Biochemist: The target is a Glycomyces protein annotated as bacteriophage lambda head decoration protein D, possibly just one domain of it.
Target sequence: MKLKLDVSDVTFMVSLAPVAKEYDGKHQTDKDGSLKWTTELIALGSSEDEGASVIKVVTTGEKPNLPKGQPVSVVDLEAVPWVSKQGTLGTAYRAAAINLAKAGK
Starting nanobody, numbered sequentially: QVQLQESGGGLVQAGGSLRLSCAVSGILISIAAMYWYRQAPGKQRELVAIINRRGSTYYADSAKGRFTISRDNTKNTVYLQMDNLKPEDTAVYYCNAFKNNVSYWGQGTQVTVSS

Here is the predicted structure of the unmutated complex.
């Protein structure tokens, strides 16, 4: 089950630049063979009591150029809840894109 | 046209305090995410603090407990209160406004902390 997230009030910044998403030493791909990348973001929520979270967001295709510390926008962020065999709960995050802010005039 | 103008930097002894201001025109800070960054000579620019449009704040580890970001929407101004300053806080401090995937930068203000 994929959950589309409304991030219109969420502030994102790059915490760690993109790295290859690996499993068992292999760079993972999507169903169509596109390479997967993980970018760590700070996500600052929409209210004072939500605080900040650190999330790992997966994108596919070309390696994004996202230097640490840069503000970004996140396109079509999805959360995928999962449960391990041991009953541990987790959330995977995926996005269509993570974009550097354009310089303002 | 959007303009951000930092002020309030200067020379201060270690343990001292400074209050930086960022006066913004051309965009309302109430609808933007506002950031303070700093850059020391020979180093990469680093995040100091964030205040988003709803008033939620975030601080880098180096700033927690010593620095406070705030804003005054009626003056369209963002502040950084810096207490217990250390020589390693010496840097140019930059204000940034982020809205609709666009960043607007100020020119920066120099903060120098002497031992």
């Amino acid at each position: 089950m994929k959950l589309k997230l409304d991030v219109s009030d969420v502030t994102f910044m790059v915490s760690l630049a993109p790295v290859a998403k690996e499993y068992d030493g292999k760079h993972q791909t999507d169903k169509d063979g596109s390479l997967k990348w993980t970018t760590e973001l700070i996500a600052l929520g929409s209210s004072e009591d939500e605080g900040a979270s650190v999330i790992k967001v997966v994108t596919t295709g070309e390696k994004p150029n996202l230097p640490k510390g840069q503000p970004v926008s996140v396109v079509d962020l999805e959360a995928v809840p999962w449960v391990s065999k041991q009953g541990t709960l987790g959330t995977a995050y995926r996005a269509a894109a993570i974009n550097l802010a354009k310089a303002g005039k | 046209q959007v303009q951000l103008q930092e002020s309030g930097g200067g020379l201060v002894q270690a343990g001292g305090s400074l209050r930086l201001s960022c006066a913004v025109s051309g965009i309302l800070i109430s609808i933007a995410a506002m950031y303070w960054y700093r850059q020391a000579p020979g180093k990469q620019r680093e995040l100091v603090a964030i205040i988003n449009r709803r008033g939620s704040t975030y601080y880098a580890d180096s700033a927690k407990g010593r620095f406070t970001i705030s804003r005054d929407n009626t003056k369209n101004t963002v502040y950084l209160q810096m207490d217990n300053l250390k020589p390693e806080d010496t840097a140019v401090y930059y204000c940034n406004a982020f809205k609709n995937n666009v960043s607007y930068w100020g020119q920066g203000t120099q903060v120098t902390v002497s031992s």
Where is the site?

Structural biologist: It spans target strands carrying Met13 and Leu44, loops around Asp9, Ser46 and Pro71, and the C-terminal tail. All structures and binding effects here are computed, not measured.

Biochemist: Mutations are all in the binder. What about tyrosine in place of Gly55 and arginine in place of Ser103?

Structural biologist: The pair is predicted to be harmful. Originally, Gly55 in CDR2 grazes target Glu48, and Ser103 in CDR3 pairs its backbone with the target's tail. The mutant has no reliable pose, so the cause is unclear.

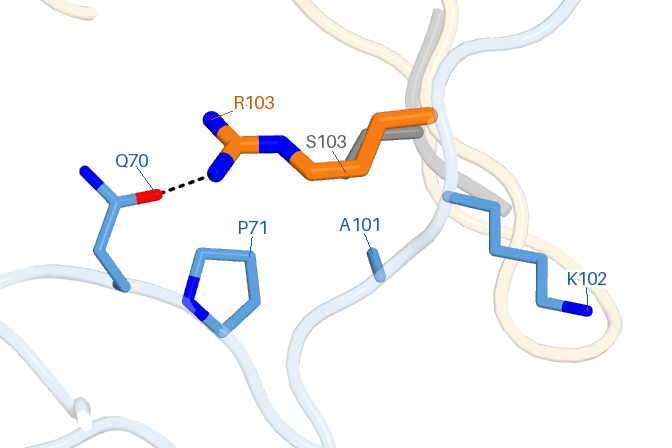
Arginine in place of Ser103 near target Pro71 and Lys102, with the old side chain gray, the new orange and target residues blue. Throughout, dashed lines are the polar contacts of just the one model drawn; the text goes by what most predictions agree on, which may be fewer bonds.

Biochemist: And tyrosine in place of both Ala33 and Phe98, threonine in place of Gly55, and phenylalanine in place of Asn101?

Structural biologist: This is a far poorer predicted binder, with uncertain placement. Phenylalanine cannot make Asn101's side-chain hydrogen bond to target Ser73, but any of these enlargements could be responsible.

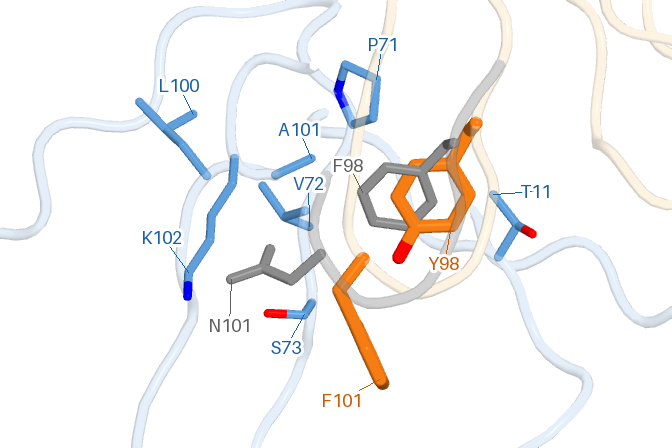
Phenylalanine in place of Asn101 and tyrosine in place of Phe98, near target Pro71 and Ser73.

Biochemist: Proline in place of Ser56, with alanine in place of Thr57?

Structural biologist: The modelled interface deteriorates, and no dependable pose emerges. Ser56 hydrogen-bonds to the backbone of target Ser47 and Glu48; proline lacks a donor and might distort CDR2.

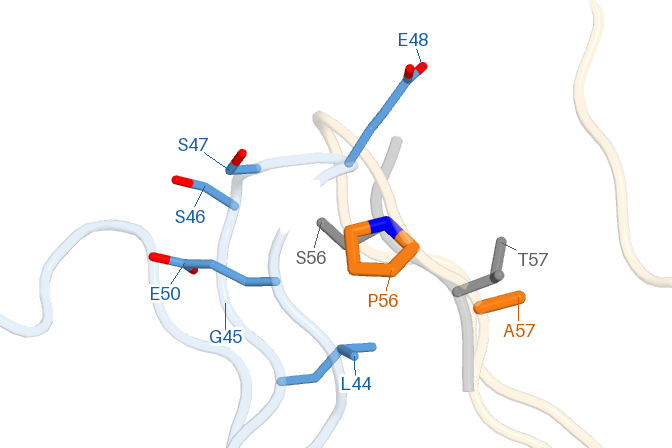
Proline in place of Ser56 and alanine in place of Thr57, near target Leu44 and Ser47.

Biochemist: Histidine in place of Arg54, and glycine in place of Asn100?

Structural biologist: The modelled interface improves, making this the best design so far. Arginine's salt bridge to target Asp9 gives way to histidine packing there, still touching target Ser46. Binder Asn52 gains a hydrogen bond to target Leu44's backbone. A compact ring may fit better, although position 100, without steady contact, could matter through loop shape.

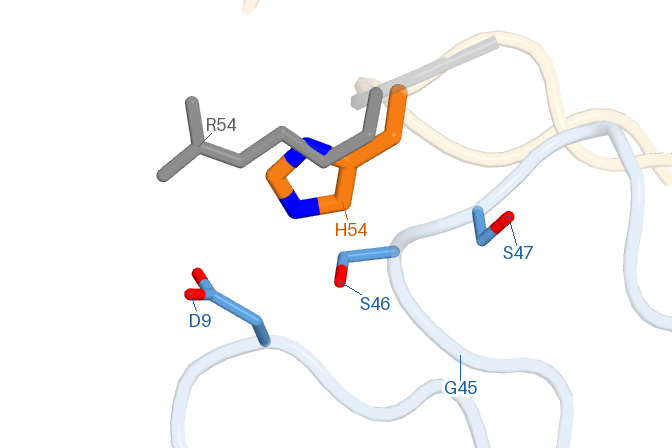
Histidine in place of Arg54, near target Asp9 and Ser46.

Biochemist: From there, threonine in place of Gly55, arginine in place of Tyr58, aspartate in place of Asn101 and alanine in place of Tyr104?

Structural biologist: That is computed to be highly unfavorable. It removes aromatic rings resting against target Ile42 and Gly104, which may be costly, but the new pose is too uncertain to interpret.

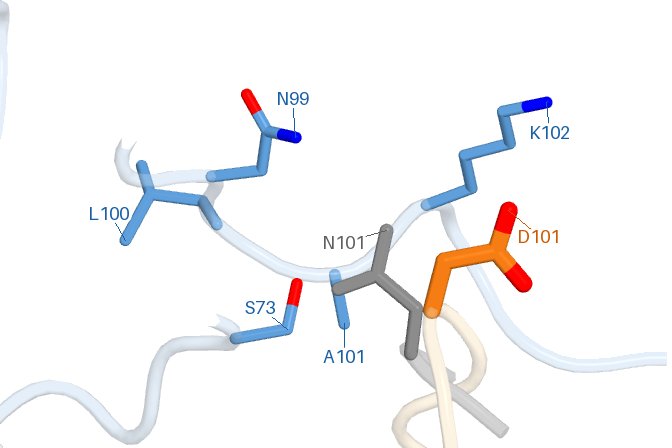
Aspartate in place of Asn101, near target Ser73 and Lys102.

Biochemist: Valine in place of Ile50 and isoleucine in place of Thr57?

Structural biologist: Together they are predicted to be helpful, and both are kept. Valine retains target Met13 but loses packing with target Leu44, which position 57 still only brushes. Binder Tyr35 now meets target Met13, and binder Asn52 hydrogen-bonds to target Thr11, so the smaller valine may let its neighbors settle closer.

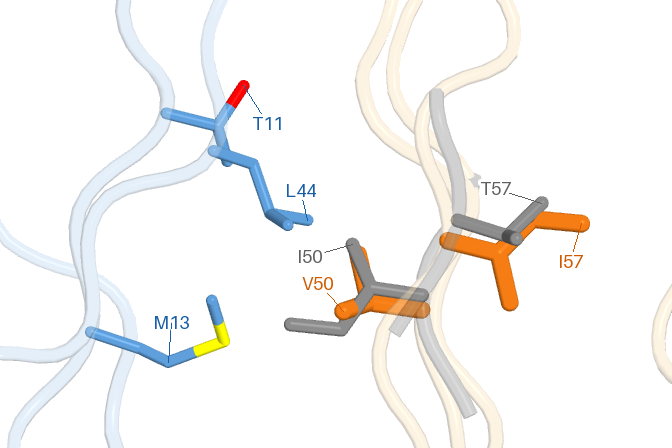
Valine in place of Ile50 and isoleucine in place of Thr57, near target Met13 and Leu44.

Biochemist: How about arginine in place of Ser56, valine in place of Ile57, serine in place of Val102 and glycine in place of Ser103?

Structural biologist: It is a poorer predicted binder than the best design so far. Arginine lies along target Ser46 to Glu48 but forfeits serine's hydrogen bonds to that loop, and binder Asn52 loses its bond to target Thr11. The other mutated positions barely change their contacts.

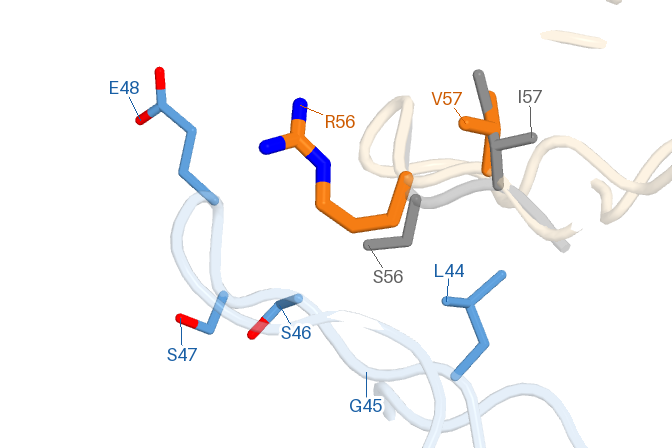
Arginine in place of Ser56 and valine in place of Ile57, near target Leu44 to Glu48.

Biochemist: Alanine in place of Ser56, leucine in place of both Phe98 and Ser103, and glutamine in place of Asn101?

Structural biologist: The combination is computed to be favorable and becomes the best design so far. Leu103 keeps its backbone pairing and adds nonpolar contact with target Pro71, which Leu98 now scarcely reaches. Ala56 still meets target Leu44. Hydrogen bonds from positions 52, 56 and 101 are lost, so the new packing may compensate, though no mutation is isolated.

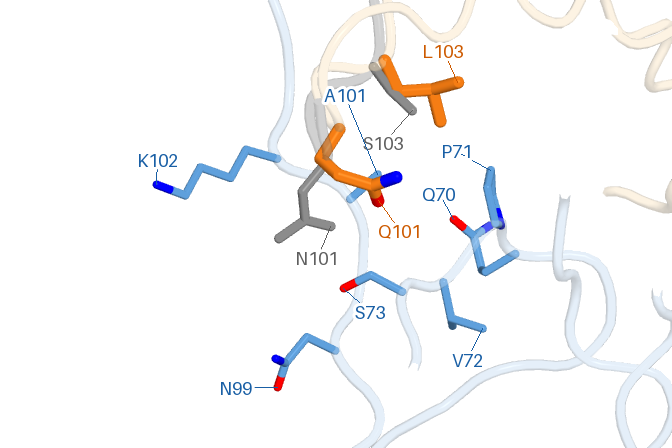
Leucine in place of Ser103 and glutamine in place of Asn101, near target Pro71 and Ser73.

Biochemist: Then isoleucine in place of Ala56 and valine in place of Leu98?

Structural biologist: These are predicted to be harmful. Isoleucine reaches beyond target Leu44 to Ser46, Ser47 and Gly51, and valine sits against target Pro71. The added contacts don't explain the decline; perhaps a bulky hydrophobe suits that polar loop poorly.

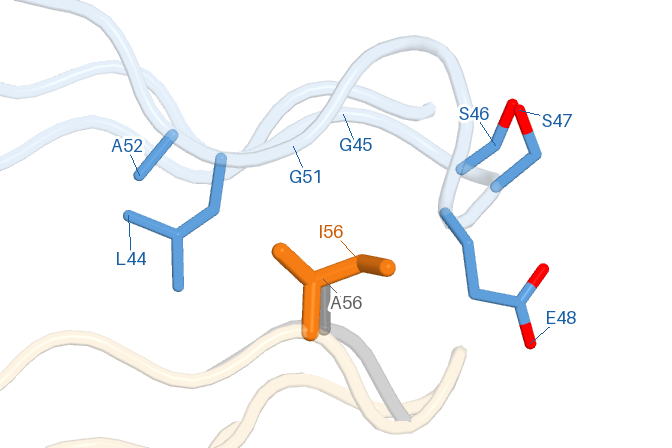
Isoleucine in place of Ala56, near target Leu44 and Ser47.

Biochemist: Arginine in place of Tyr35, isoleucine in place of Ala56, glutamate in place of Val102 and tyrosine in place of Leu103?

Structural biologist: The modelled interface deteriorates sharply. Tyr103 touches more of the target's tail, but Arg35 in CDR1 puts a charge against nonpolar target Met13 and Pro71, a plausible penalty. Binder Asn52 also loses its hydrogen bond to target Thr11.

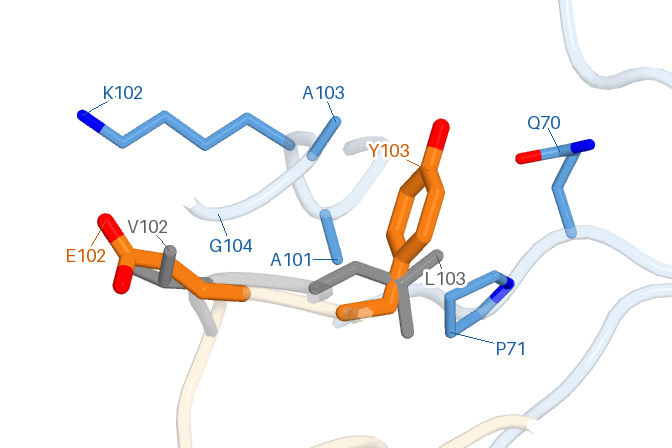
Tyrosine in place of Leu103 and glutamate in place of Val102, near target Pro71 and Gly104.

Biochemist: Isoleucine in place of Val50, arginine in place of His54, and asparagine in place of both Ala56 and Gln101?

Structural biologist: This makes a much poorer predicted binder. The salt bridge to target Asp9 returns, but binder positions 35 and 50 lose target Met13, and binder Asn52 loses its hydrogen bond to target Gly45. The charge pair seems unable to offset those losses.

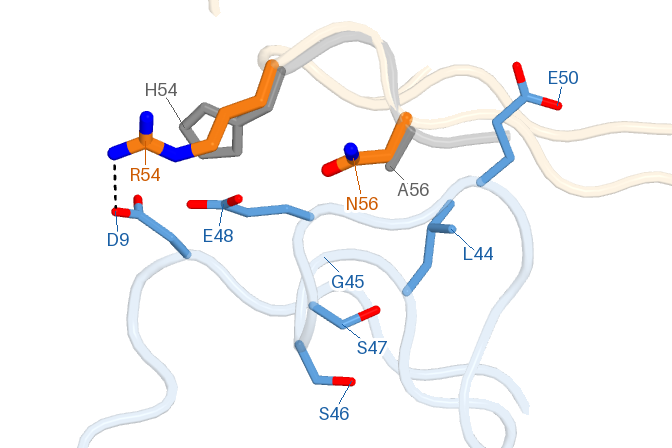
Arginine in place of His54 and asparagine in place of Ala56, near target Asp9 and Leu44.

Biochemist: Leucine in place of Ile57, and phenylalanine in place of Tyr58?

Structural biologist: They are predicted to be harmless, without a gain, so neither is kept. Phenylalanine still covers target Ile42 and Leu44, trading Ala52 for Met13, while leucine stays peripheral. Tyrosine's hydroxyl appears dispensable.

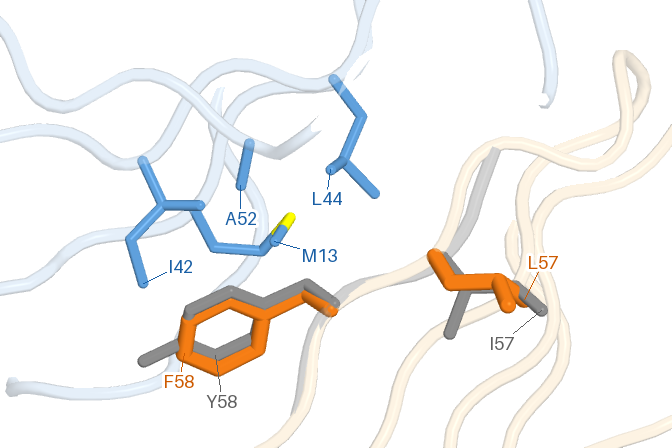
Phenylalanine in place of Tyr58 and leucine in place of Ile57, near target Ile42 and Leu44.

Biochemist: Serine in place of Gly55, with proline in place of Tyr104?

Structural biologist: That is computed to be unfavorable. Serine gains contact with target Glu48, but proline only skims target Gly104, where tyrosine rested. Binder Gln101 and Leu103 both lose their backbone bonds to target Lys102, suggesting that proline disturbs the pairing.

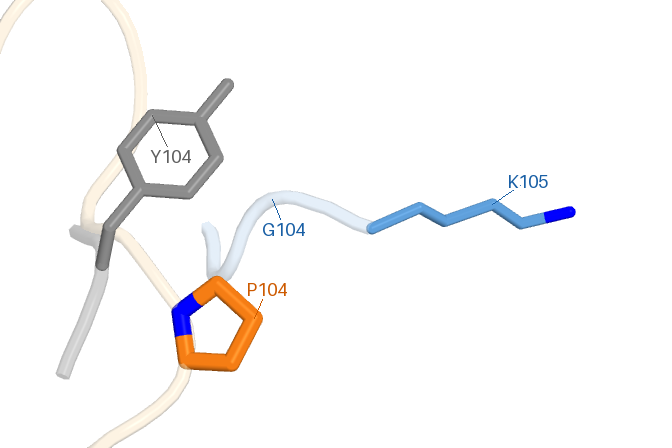
Proline in place of Tyr104 near target Gly104 and Lys105, with the old binder overlaid on the new pose.

Biochemist: Threonine in place of Gln101 and tryptophan in place of Val102?

Structural biologist: The modelled interface holds about level, and the best design so far stays. Threonine preserves the backbone bond to target Lys102. Tryptophan packs against target Lys102 and Ala103, which valine only grazes, to no evident benefit.

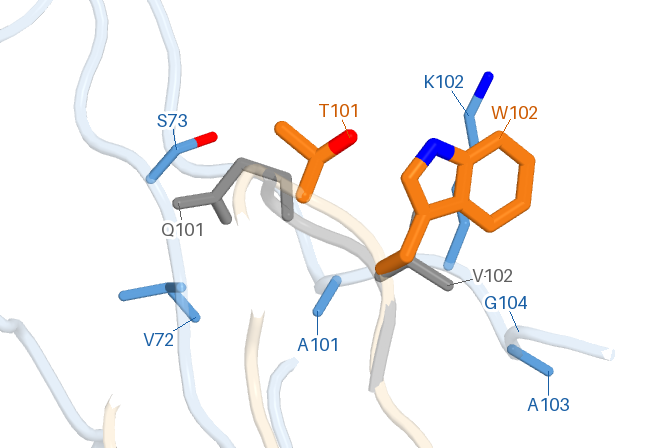
Tryptophan in place of Val102 and threonine in place of Gln101, near target Lys102 and Ala103.

Biochemist: Arginine in place of Val102 and glycine in place of Leu103?

Structural biologist: Here the design is a poorer predicted binder. Arginine adds a hydrogen bond to target Ala103's backbone, while glycine keeps the backbone pairing but leaves target Pro71. That supports a role for leucine's side chain, although arginine near the target's lysines could also hurt.

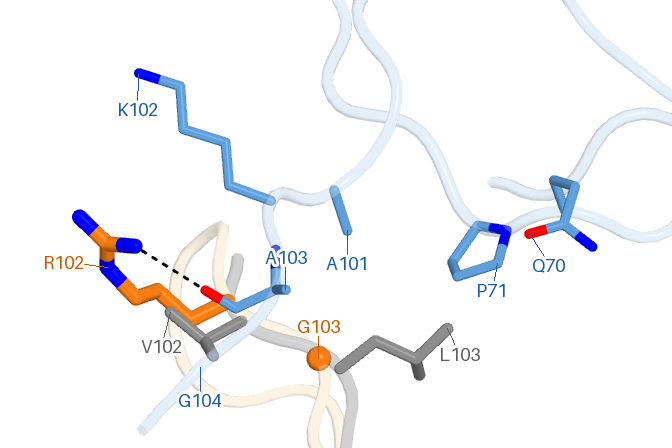
Glycine in place of Leu103 and arginine in place of Val102, near target Pro71 and Ala103.

Biochemist: Histidine in place of Asn52, and tryptophan in place of Leu98?

Structural biologist: They are predicted to be very harmful. Histidine exchanges hydrogen bonds with target Thr11 and Gly45 for one to target Asp9's backbone. Tryptophan spreads across target Pro71 to Ser73, and binder Tyr58 loses target Leu44. The larger rings may push the surfaces out of register.

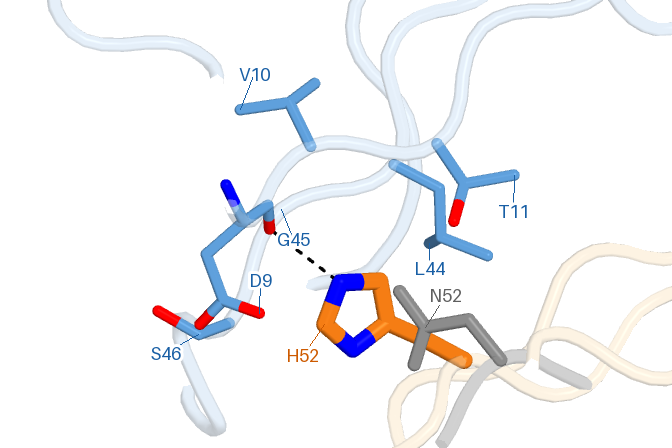
Histidine in place of Asn52, near target Asp9, Thr11 and Gly45.

Biochemist: Which design is best overall?

Structural biologist: The one carrying Val50, His54, Ala56, Ile57, Leu98, Gly100, Gln101 and Leu103, a far better predicted binder than the start, with a confidently modelled interface.
Final sequence: QVQLQESGGGLVQAGGSLRLSCAVSGILISIAAMYWYRQAPGKQRELVAVINRHGAIYYADSAKGRFTISRDNTKNTVYLQMDNLKPEDTAVYYCNALKGQVLYWGQGTQVTVSS

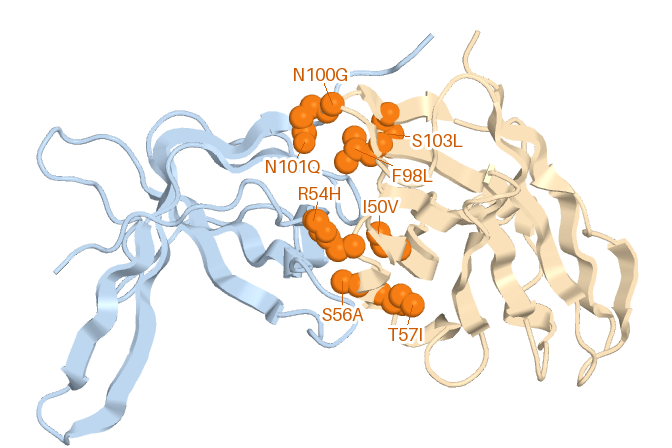
The final complex, target pale blue and binder pale orange, with side chains differing from the start as orange spheres.

Biochemist: So what does this target want?

Structural biologist: The predictions favor nonpolar cover for target Met13, Ile42, Leu44 and Pro71, supplied by binder Tyr35, Val50, an aromatic ring at 58 and Leu103. Around that, they favor binder Asn52 bonding to target Thr11 and Gly45, Arg53 and His54 beside target Asp9, and framework Tyr37 bonding to target Gly69. In CDR3, they favor backbone pairing from positions 101 and 103 to the target's tail, with Tyr104 alongside.

Since mutations come in groups, the cautions are inferences: keep binder Gly55 and a small residue at 56, and avoid charge at 35 or 58, proline at 56 or 104, and bulky rings at 52 and 98 together. Extra contacts alone do not ensure better predicted binding.